Engineer: An exposed helical tyrosine marks this site, where a helix lies beside a strand. The target is an Asp23/Gls24 family envelope stress response protein from Actinomycetota.

Target: MKDDLKGEGVEISREAVATLAAQAASAVPGVAACQQKTVESITSRVKREFVHKGVKVEREDGSYRLSVYLRVCYGVNLPSLAYEVARKVKDYVEGLTEVAVDEVEVVIEDVEMPD

Starting nanobody: QVQLVESGGGLVQPGGSLRLSCVASGFTFSDEIVVRVGWFRQAPGKEREGLSRIDENTGSITSYSDSVKGRFTISRDNAKNTVYLQMNSLKPEDTAVYYCARSVFDGKTNTARTYWGQGTQVTVSS

Backbone model:
């Protein structure tokens, strides 16, 4: 897998990039789920957005632009969580793909109440 | 507005060395936190590829692509707001435009964005 992700001119699918980003986001303490609660399909009449596992992936000028959509646990410090998610997603995707990630937007869609 | 200026490129023979510098200047937003600083390169007809990165928080955590590991070293001088790329044992395949990149996190938009320099040309040729 790792060698197949680089070095051959093989296209890394947007699905794979989204999976990597979701894995990184989900590893941050306080993230309950990486998934899109609000579907943008109704509003994509001009341009189709690719969203997989709660991650919107755009490829532009040889770089990725990512949006991660999160449900977060109740009581977390939202600014700190958003910072850590953005950092870990950028690091993980760039580390595995060697393609620049120009943008990581963190969208907190929901707060999960404790059981 | 953050501006990044690369310098130190040029023509060098195979096996030679160069040291690139990246100086950051300009406005910063009050909430901006630097996430990552790194070096990328783009050879003619190829996509831009990541070479090395340094964690701005610790400064001691670095990573390198396999193509440059052992030959290139990233470092920084916080007093000069400068990041360096020391390039040793240069090969013709290292010929490219080299870019410094700085990613900052804006807490108002919950977005990390990457700012790019204009690049500096490195040519490795006999």
């Amino acid at each position: 897998m790792k060698d197949d992700l680089k070095g051959e001119g093989v296209e890394i699918s947007r699905e794979a990039v989204a999976t990597l980003a979701a894995q990184a986001a989900s590893a941050v303490p306080g993230v309950a789920a990486c998934q899109q609660k609000t579907v943008e399909s109704i509003t994509s009449r001009v341009k189709r957005e690719f969203v997989h596992k709660g991650v919107k992936v755009e490829r532009e000028d040889g770089s990725y632009r990512l949006s991660v959509y999160l449900r977060v646990c109740y009581g977390v410090n939202l600014p700190s969580l958003a910072y850590e998610v953005a950092r870990k997603v950028k690091d993980y995707v760039e580390g595995l793909t060697e393609v620049a990630v120009d943008e990581v937007e963190v969208v907190i869609e929901d707060v999960e109440m404790p059981d | 507005q953050v501006q990044l200026v690369e310098s130190g490129g040029g023509l060098v023979q195979p096996g030679g060395s160069l040291r690139l510098s990246c100086v950051a200047s300009g406005f910063t937003f009050s909430d901006e936190i630097v996430v990552r600083v790194g070096w990328f390169r783009q050879a003619p007809g190829k996509e831009r590829e990541g070479l090395s990165r340094i964690d701005e928080n610790t400064g001691s955590i670095t990573s390198y692509s396999d193509s440059v590991k052992g030959r290139f070293t990233i470092s920084r001088d916080n007093a000069k707001n400068t990041v360096y790329l020391q390039m040793n044992s240069l090969k013709p395949e290292d010929t490219a435009v080299y870019y410094c990149a700085r990613s900052v996190f804006d807490g108002k938009t919950n977005t990390a964005r990457t700012y790019w320099g204009q690049g500096t040309q490195v040519t490795v040729s006999s």

Analyst: Numbering runs sequentially along each chain, and mutations always refer to the binder. All structures are computed, and outcomes come from comparing predicted interfaces, not from measurement.

Engineer: Is I33→V with F105→M a gain in affinity?

Analyst: No, predicted affinity falls sharply. Binder I33 rests on target Y83, and binder F105 covers target A82, Y83 and A86. A shorter side chain and a lost ring may weaken that packing, but the variant cannot be placed reliably.

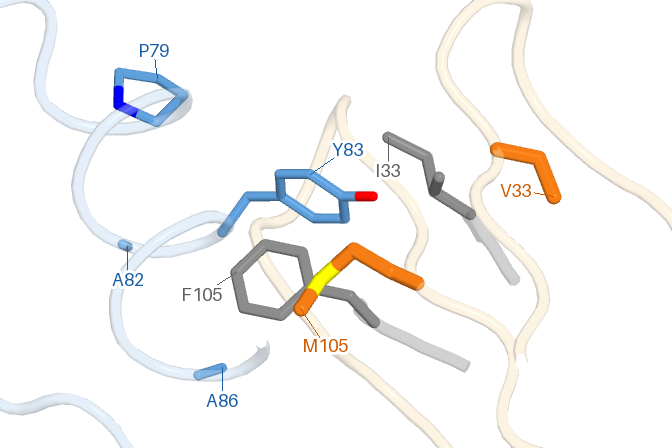
F105→M and I33→V overlaid on the earlier pose near target A82, Y83 and A86, with old side chains gray, new ones orange and target residues blue. In every panel, a dashed line is a polar contact in that particular model; some don't hold up in repeat predictions, and the text doesn't count them.

Engineer: N57→P, S103→K and T114→I would impair recognition. True?

Analyst: True, predicted recognition suffers badly, with no dependable pose. Binder N57 hydrogen-bonds to target Y83, and binder S103 and T114 to target K90. Replacing those hydroxyls, one with a positive charge, plausibly suits the target lysine poorly.

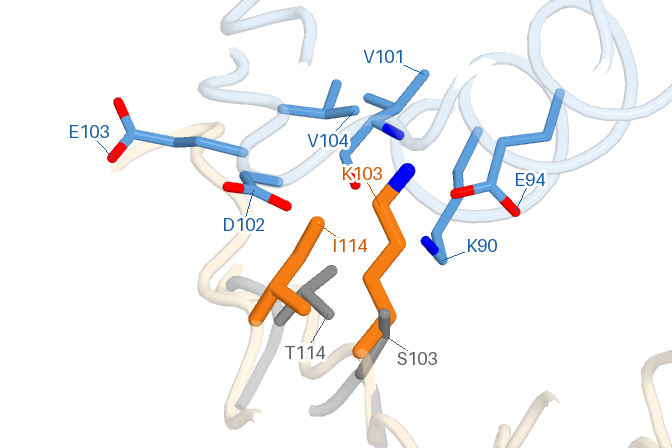
S103→K and T114→I on the earlier pose, near target K90 and D102.

Engineer: Are R36→N, R53→N and F105→I likely to hurt the interaction?

Analyst: Yes, severely, in the prediction. Binder R36 and R53 form salt bridges with target D91 and E94, which neutral asparagines cannot replace. The ring against the helix goes too, and without a credible pose the cause stays open.

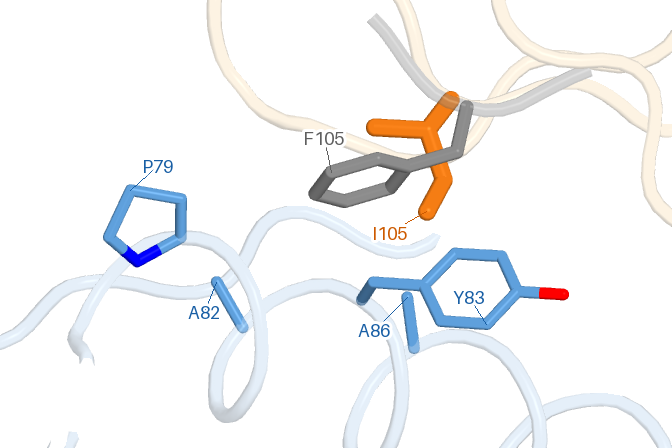
F105→I on the earlier pose, beside target A82, Y83 and A86.

Engineer: Does the N57→I, T111→R, T114→R variant improve binding?

Analyst: No, it is a large predicted regression, with uncertain docking. Binder T111 lies against target E103 and E105, which might welcome arginine. However, arginine at 114 could repel target K90, and isoleucine at 57 cannot keep the side-chain hydrogen bond to target Y83.

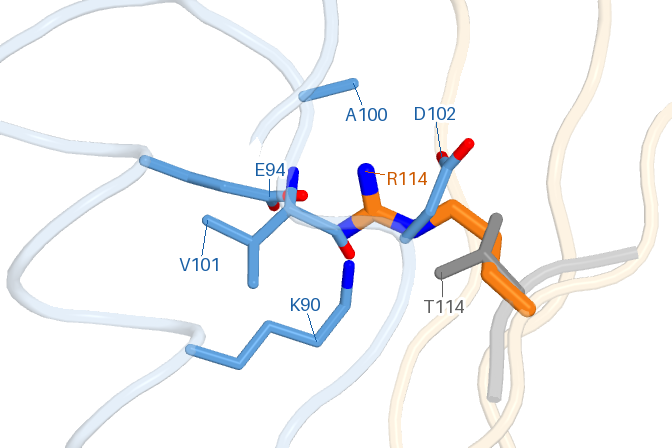
T114→R on the earlier pose, near target K90 and D102.

Engineer: Categorise I33→Y with N110→Y: affinity-enhancing, reducing or neutral.

Analyst: Predicted to be enhancing, so it becomes the template, the design that new mutations build on. In CDR3, binder N110 touched target A82 and V106. Tyrosine keeps the backbone hydrogen bond to V106 and also reaches target L78, P79 and I108, a hydrophobic patch suited to a broad ring. That probably helps, though other things change: binder Y33 has no steady contact, while binder V34 gains a backbone hydrogen bond to target Y83.

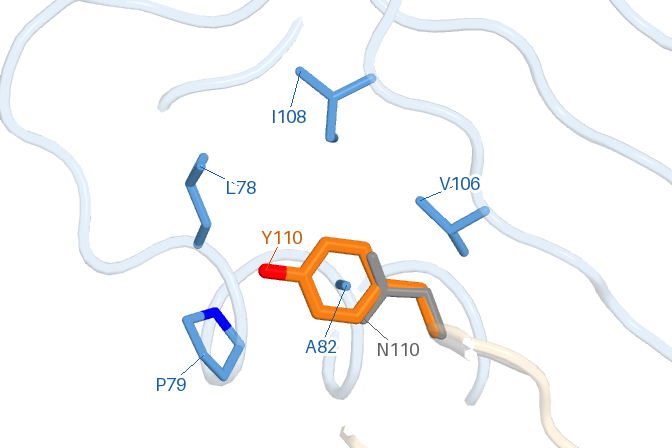
N110→Y among target L78, P79, A82, V106 and I108.

Engineer: Do V35→Y, F105→R and Y110→F leave affinity intact?

Analyst: No, computed affinity drops steeply, and no trustworthy pose emerges. Binder V35 sits against target Y83 and R87, where tyrosine may not fit. Arginine at 105 brings charge to a largely nonpolar surface. Position 110 loses only its hydroxyl, whose value cannot be separated out.

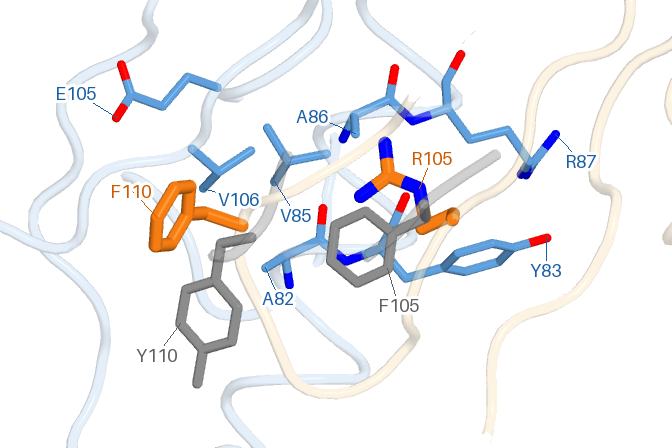
Y110→F and F105→R on the earlier pose, near target A82, Y83 and V106.

Engineer: Do F29→A, E56→S and A112→Y bring a gain in affinity?

Analyst: Yes, predicted affinity improves, and this becomes the template. Binder A112 offered only a backbone hydrogen bond to target V104. Tyrosine keeps it and lies against target Y83, A86, R87 and K90; the long stems of arginine and lysine can support a ring. Binder positions 29 and 56 have no steady contact before or after, so 112 is the likeliest contributor. The pose also shifts, costing binder V34 its hydrogen bond and binder V35 and F40 their respective contacts with target R87 and A100.

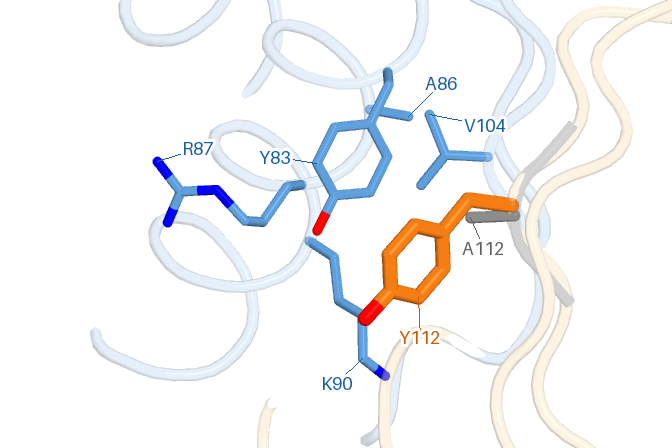
A112→Y beside target Y83, A86, R87, K90 and V104.

Engineer: F105→V, T111→I and Y112→K would impair recognition. True?

Analyst: True, modelled recognition is far poorer, with no reliable placement. Two binder rings leave the helix, and lysine at 112 may be repelled by target R87 and K90. Any effect at 111 is obscured.

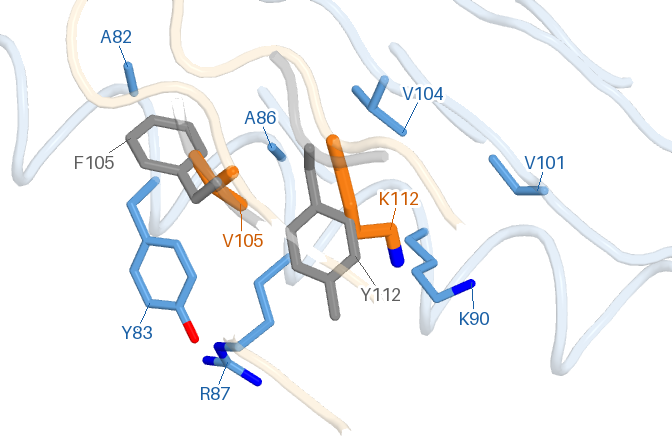
Y112→K and F105→V on the earlier pose, near target Y83, R87 and K90.

Engineer: Would F105→L, Y110→L and Y112→I hurt the interaction?

Analyst: Yes, the expected damage is large, and the pose is uncertain. These binder rings cover the target from L78 to K90. Their replacements are all hydrophobic, suggesting that size and flat shape matter beyond greasiness.

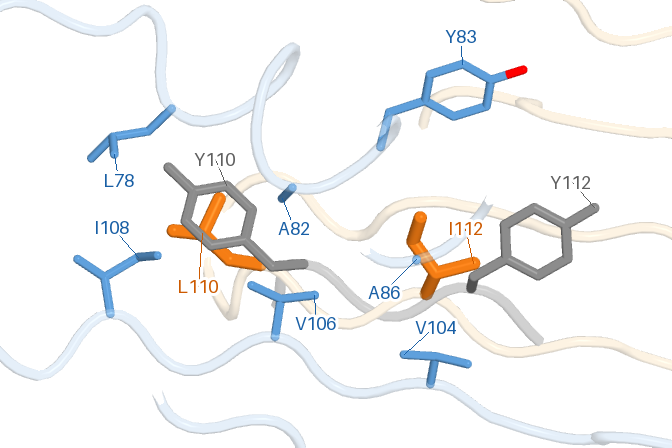
Y112→I and Y110→L near target L78, A82, A86 and V106.

Engineer: Is Y110→G with Y112→L an improvement?

Analyst: No, a major predicted regression. Both backbone hydrogen bonds to the target strand survive, but glycine loses all the packing at 110, and leucine retains target A86 and K90 while losing Y83 and R87. Although binder F105 regains target A86, strand pairing seems to need the tyrosines' wider coverage.

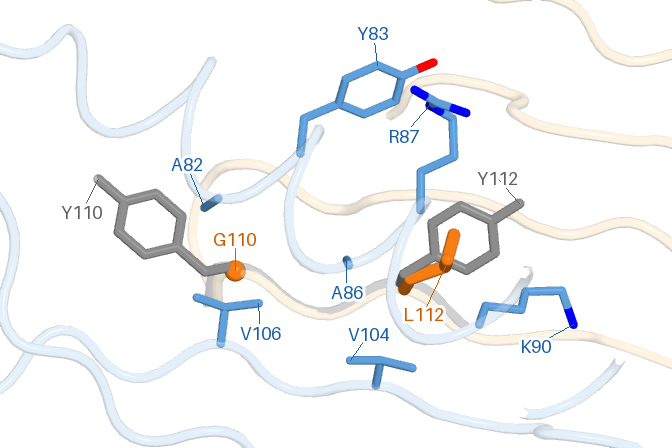
Y112→L and Y110→G near target A86, K90, V104 and V106.

Engineer: How would you categorise V35→G, N57→S and Y110→L?

Analyst: As strongly affinity-reducing in the prediction. Leucine holds target A82 and V106 but misses L78, P79 and I108, while binder positions 35 and 57 largely release target Y83. Binder Y33 picks up target S80 and Y83, and binder R53 bridges to target E94, apparently without compensating.

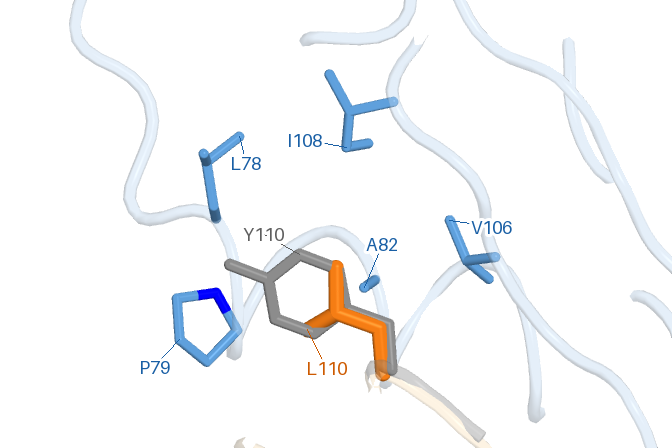
Y110→L beside target L78, P79, A82, V106 and I108.

Engineer: Does affinity survive N57→Y, Y112→R and T114→D?

Analyst: No, predicted affinity plunges, leaving no convincing pose. Arginine replaces the ring beside target R87 and K90, so repulsion is again plausible. Binder N57 against target Y83 and binder T114 against target K90 also change, and either could contribute.

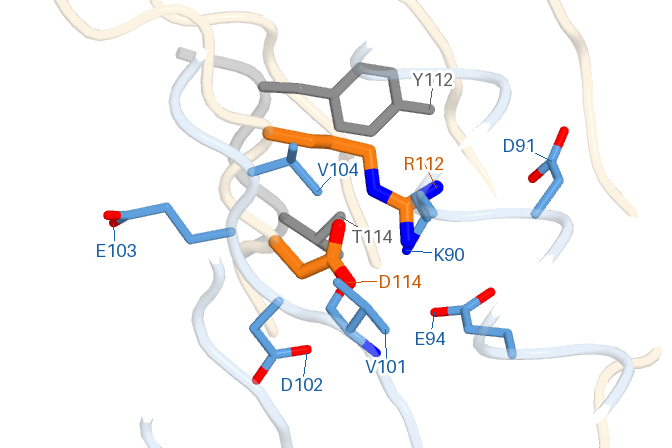
Y112→R and T114→D on the earlier pose, near target K90 and D102.

Engineer: Is V35→W with R113→N a gain in affinity?

Analyst: No, computed affinity is much lower. Binder R113 forms a salt bridge with target E103, despite target R65 nearby; asparagine only grazes target D102 and E103. Tryptophan at 35 loses valine's contact with target Y83, and the pose shifts. Either loss could matter.

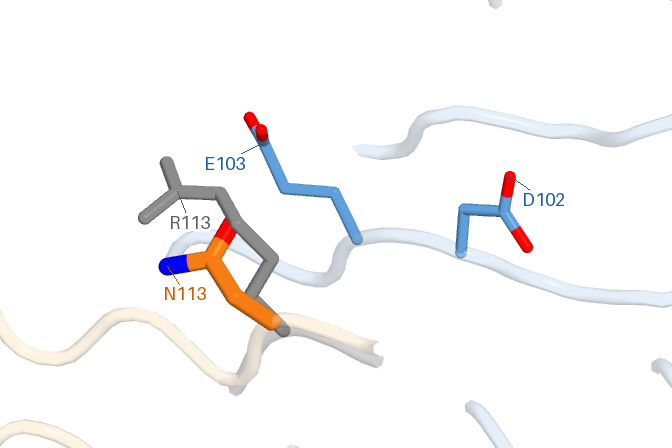
R113→N beside target D102 and E103.

Engineer: V35→Y, R36→E and F105→Y would impair recognition. True?

Analyst: True, predicted recognition is greatly impaired. Binder position 36 trades its salt bridge with target D91 for a hydrogen bond to Y83. Binder Y35 lets go of target Y83, and binder T111 of target E105. Binder Y105 adds packing and a hydrogen bond at target P79, so the charge reversal or the bulk at 35 looks more suspect.

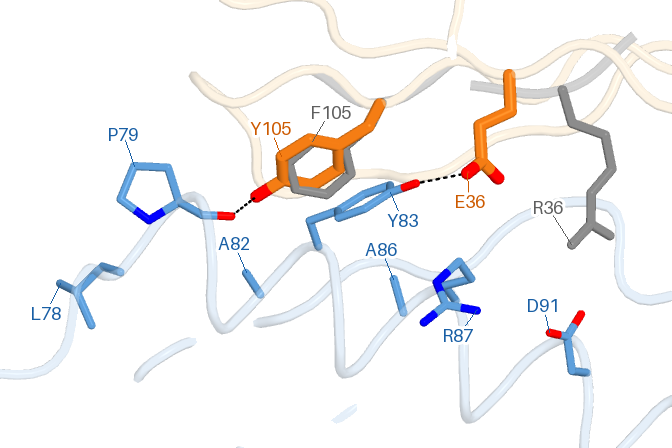
F105→Y and R36→E near target P79, Y83 and D91.

Engineer: Are I61→Y, G107→P and T111→I likely to hurt?

Analyst: No, they are predicted to help, and the variant becomes the template. Contacts explain little: binder Y61 has no steady partner, binder P107 just brushes target P79, and binder I111 touches target E103 and E105 as threonine did. Proline may stiffen CDR3, and isoleucine may support its strand shape.

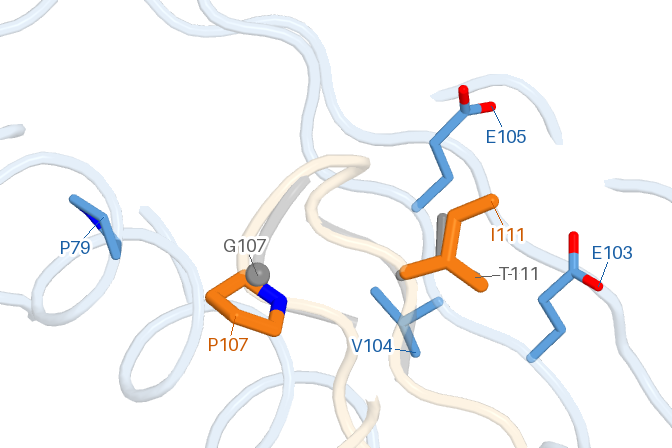
T111→I and G107→P near target P79, E103 and E105.

Engineer: Does the F105→G, Y110→A, T114→S variant improve binding?

Analyst: No, modelled binding regresses heavily. Glycine loses the helix, and the binder slips along the strand: its position 110 pairs with target I108 instead of V106, and 114 with target V104 instead of D102. Binder Y112 also loses target Y83 and R87. The rings may help hold the strands in register.

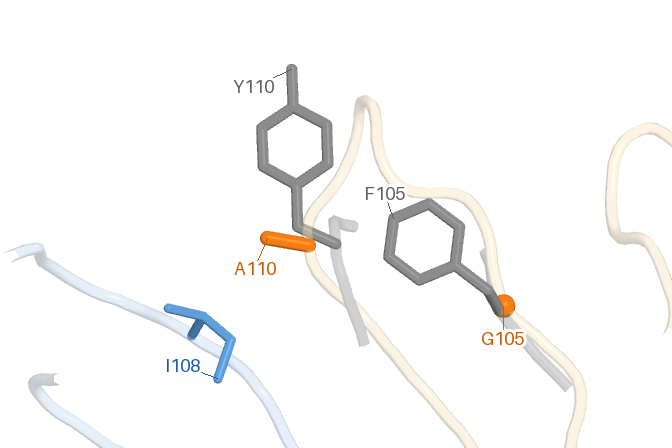
Y110→A and F105→G near target I108, with the old binder laid onto the new pose.

Engineer: Which design is best overall?

Analyst: The template carrying F29→A, I33→Y, E56→S, I61→Y, G107→P, N110→Y, T111→I and A112→Y. It is predicted to bind far better than the start, with a confidently modelled interface.

Final sequence: QVQLVESGGGLVQPGGSLRLSCVASGFTASDEYVVRVGWFRQAPGKEREGLSRIDSNTGSYTSYSDSVKGRFTISRDNAKNTVYLQMNSLKPEDTAVYYCARSVFDPKTYIYRTYWGQGTQVTVSS

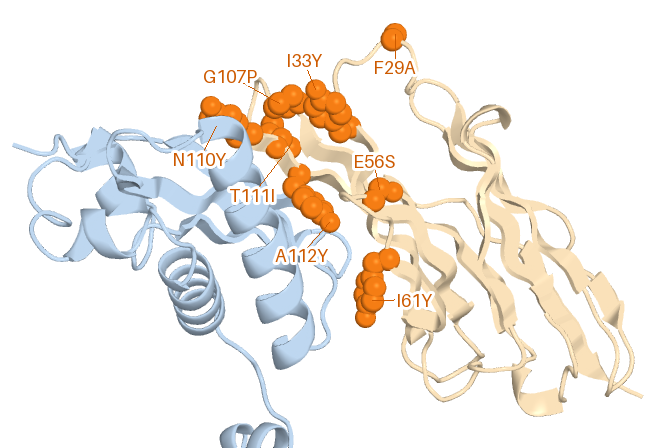
The final complex, with the target pale blue, the binder pale orange and side chains that differ from the start as orange spheres.

Engineer: What does this target want from a binder?

Analyst: The predictions favor a CDR3 that pairs with the target's strand while laying rings against its helix. Binder positions 110, 112 and 114 make backbone hydrogen bonds to target V106, V104 and D102. Tyrosine at 110 covers the hydrophobic patch around target L78 and I108, tyrosine at 112 spans target Y83 to K90, and phenylalanine at 105 meets target A82 and Y83.

Around that core, the favored binder keeps compact V35 against target Y83, R36 and R113 opposite target D91 and E103, I111 along the strand, and hydrogen bonds from T114 and W116 to target K90 and D102.

The predictions disfavor shrinking the rings, placing positive charge near target R87 and K90, enlarging binder position 35, and removing those arginines. Because every variant combines mutations, each preference at a single position remains an inference.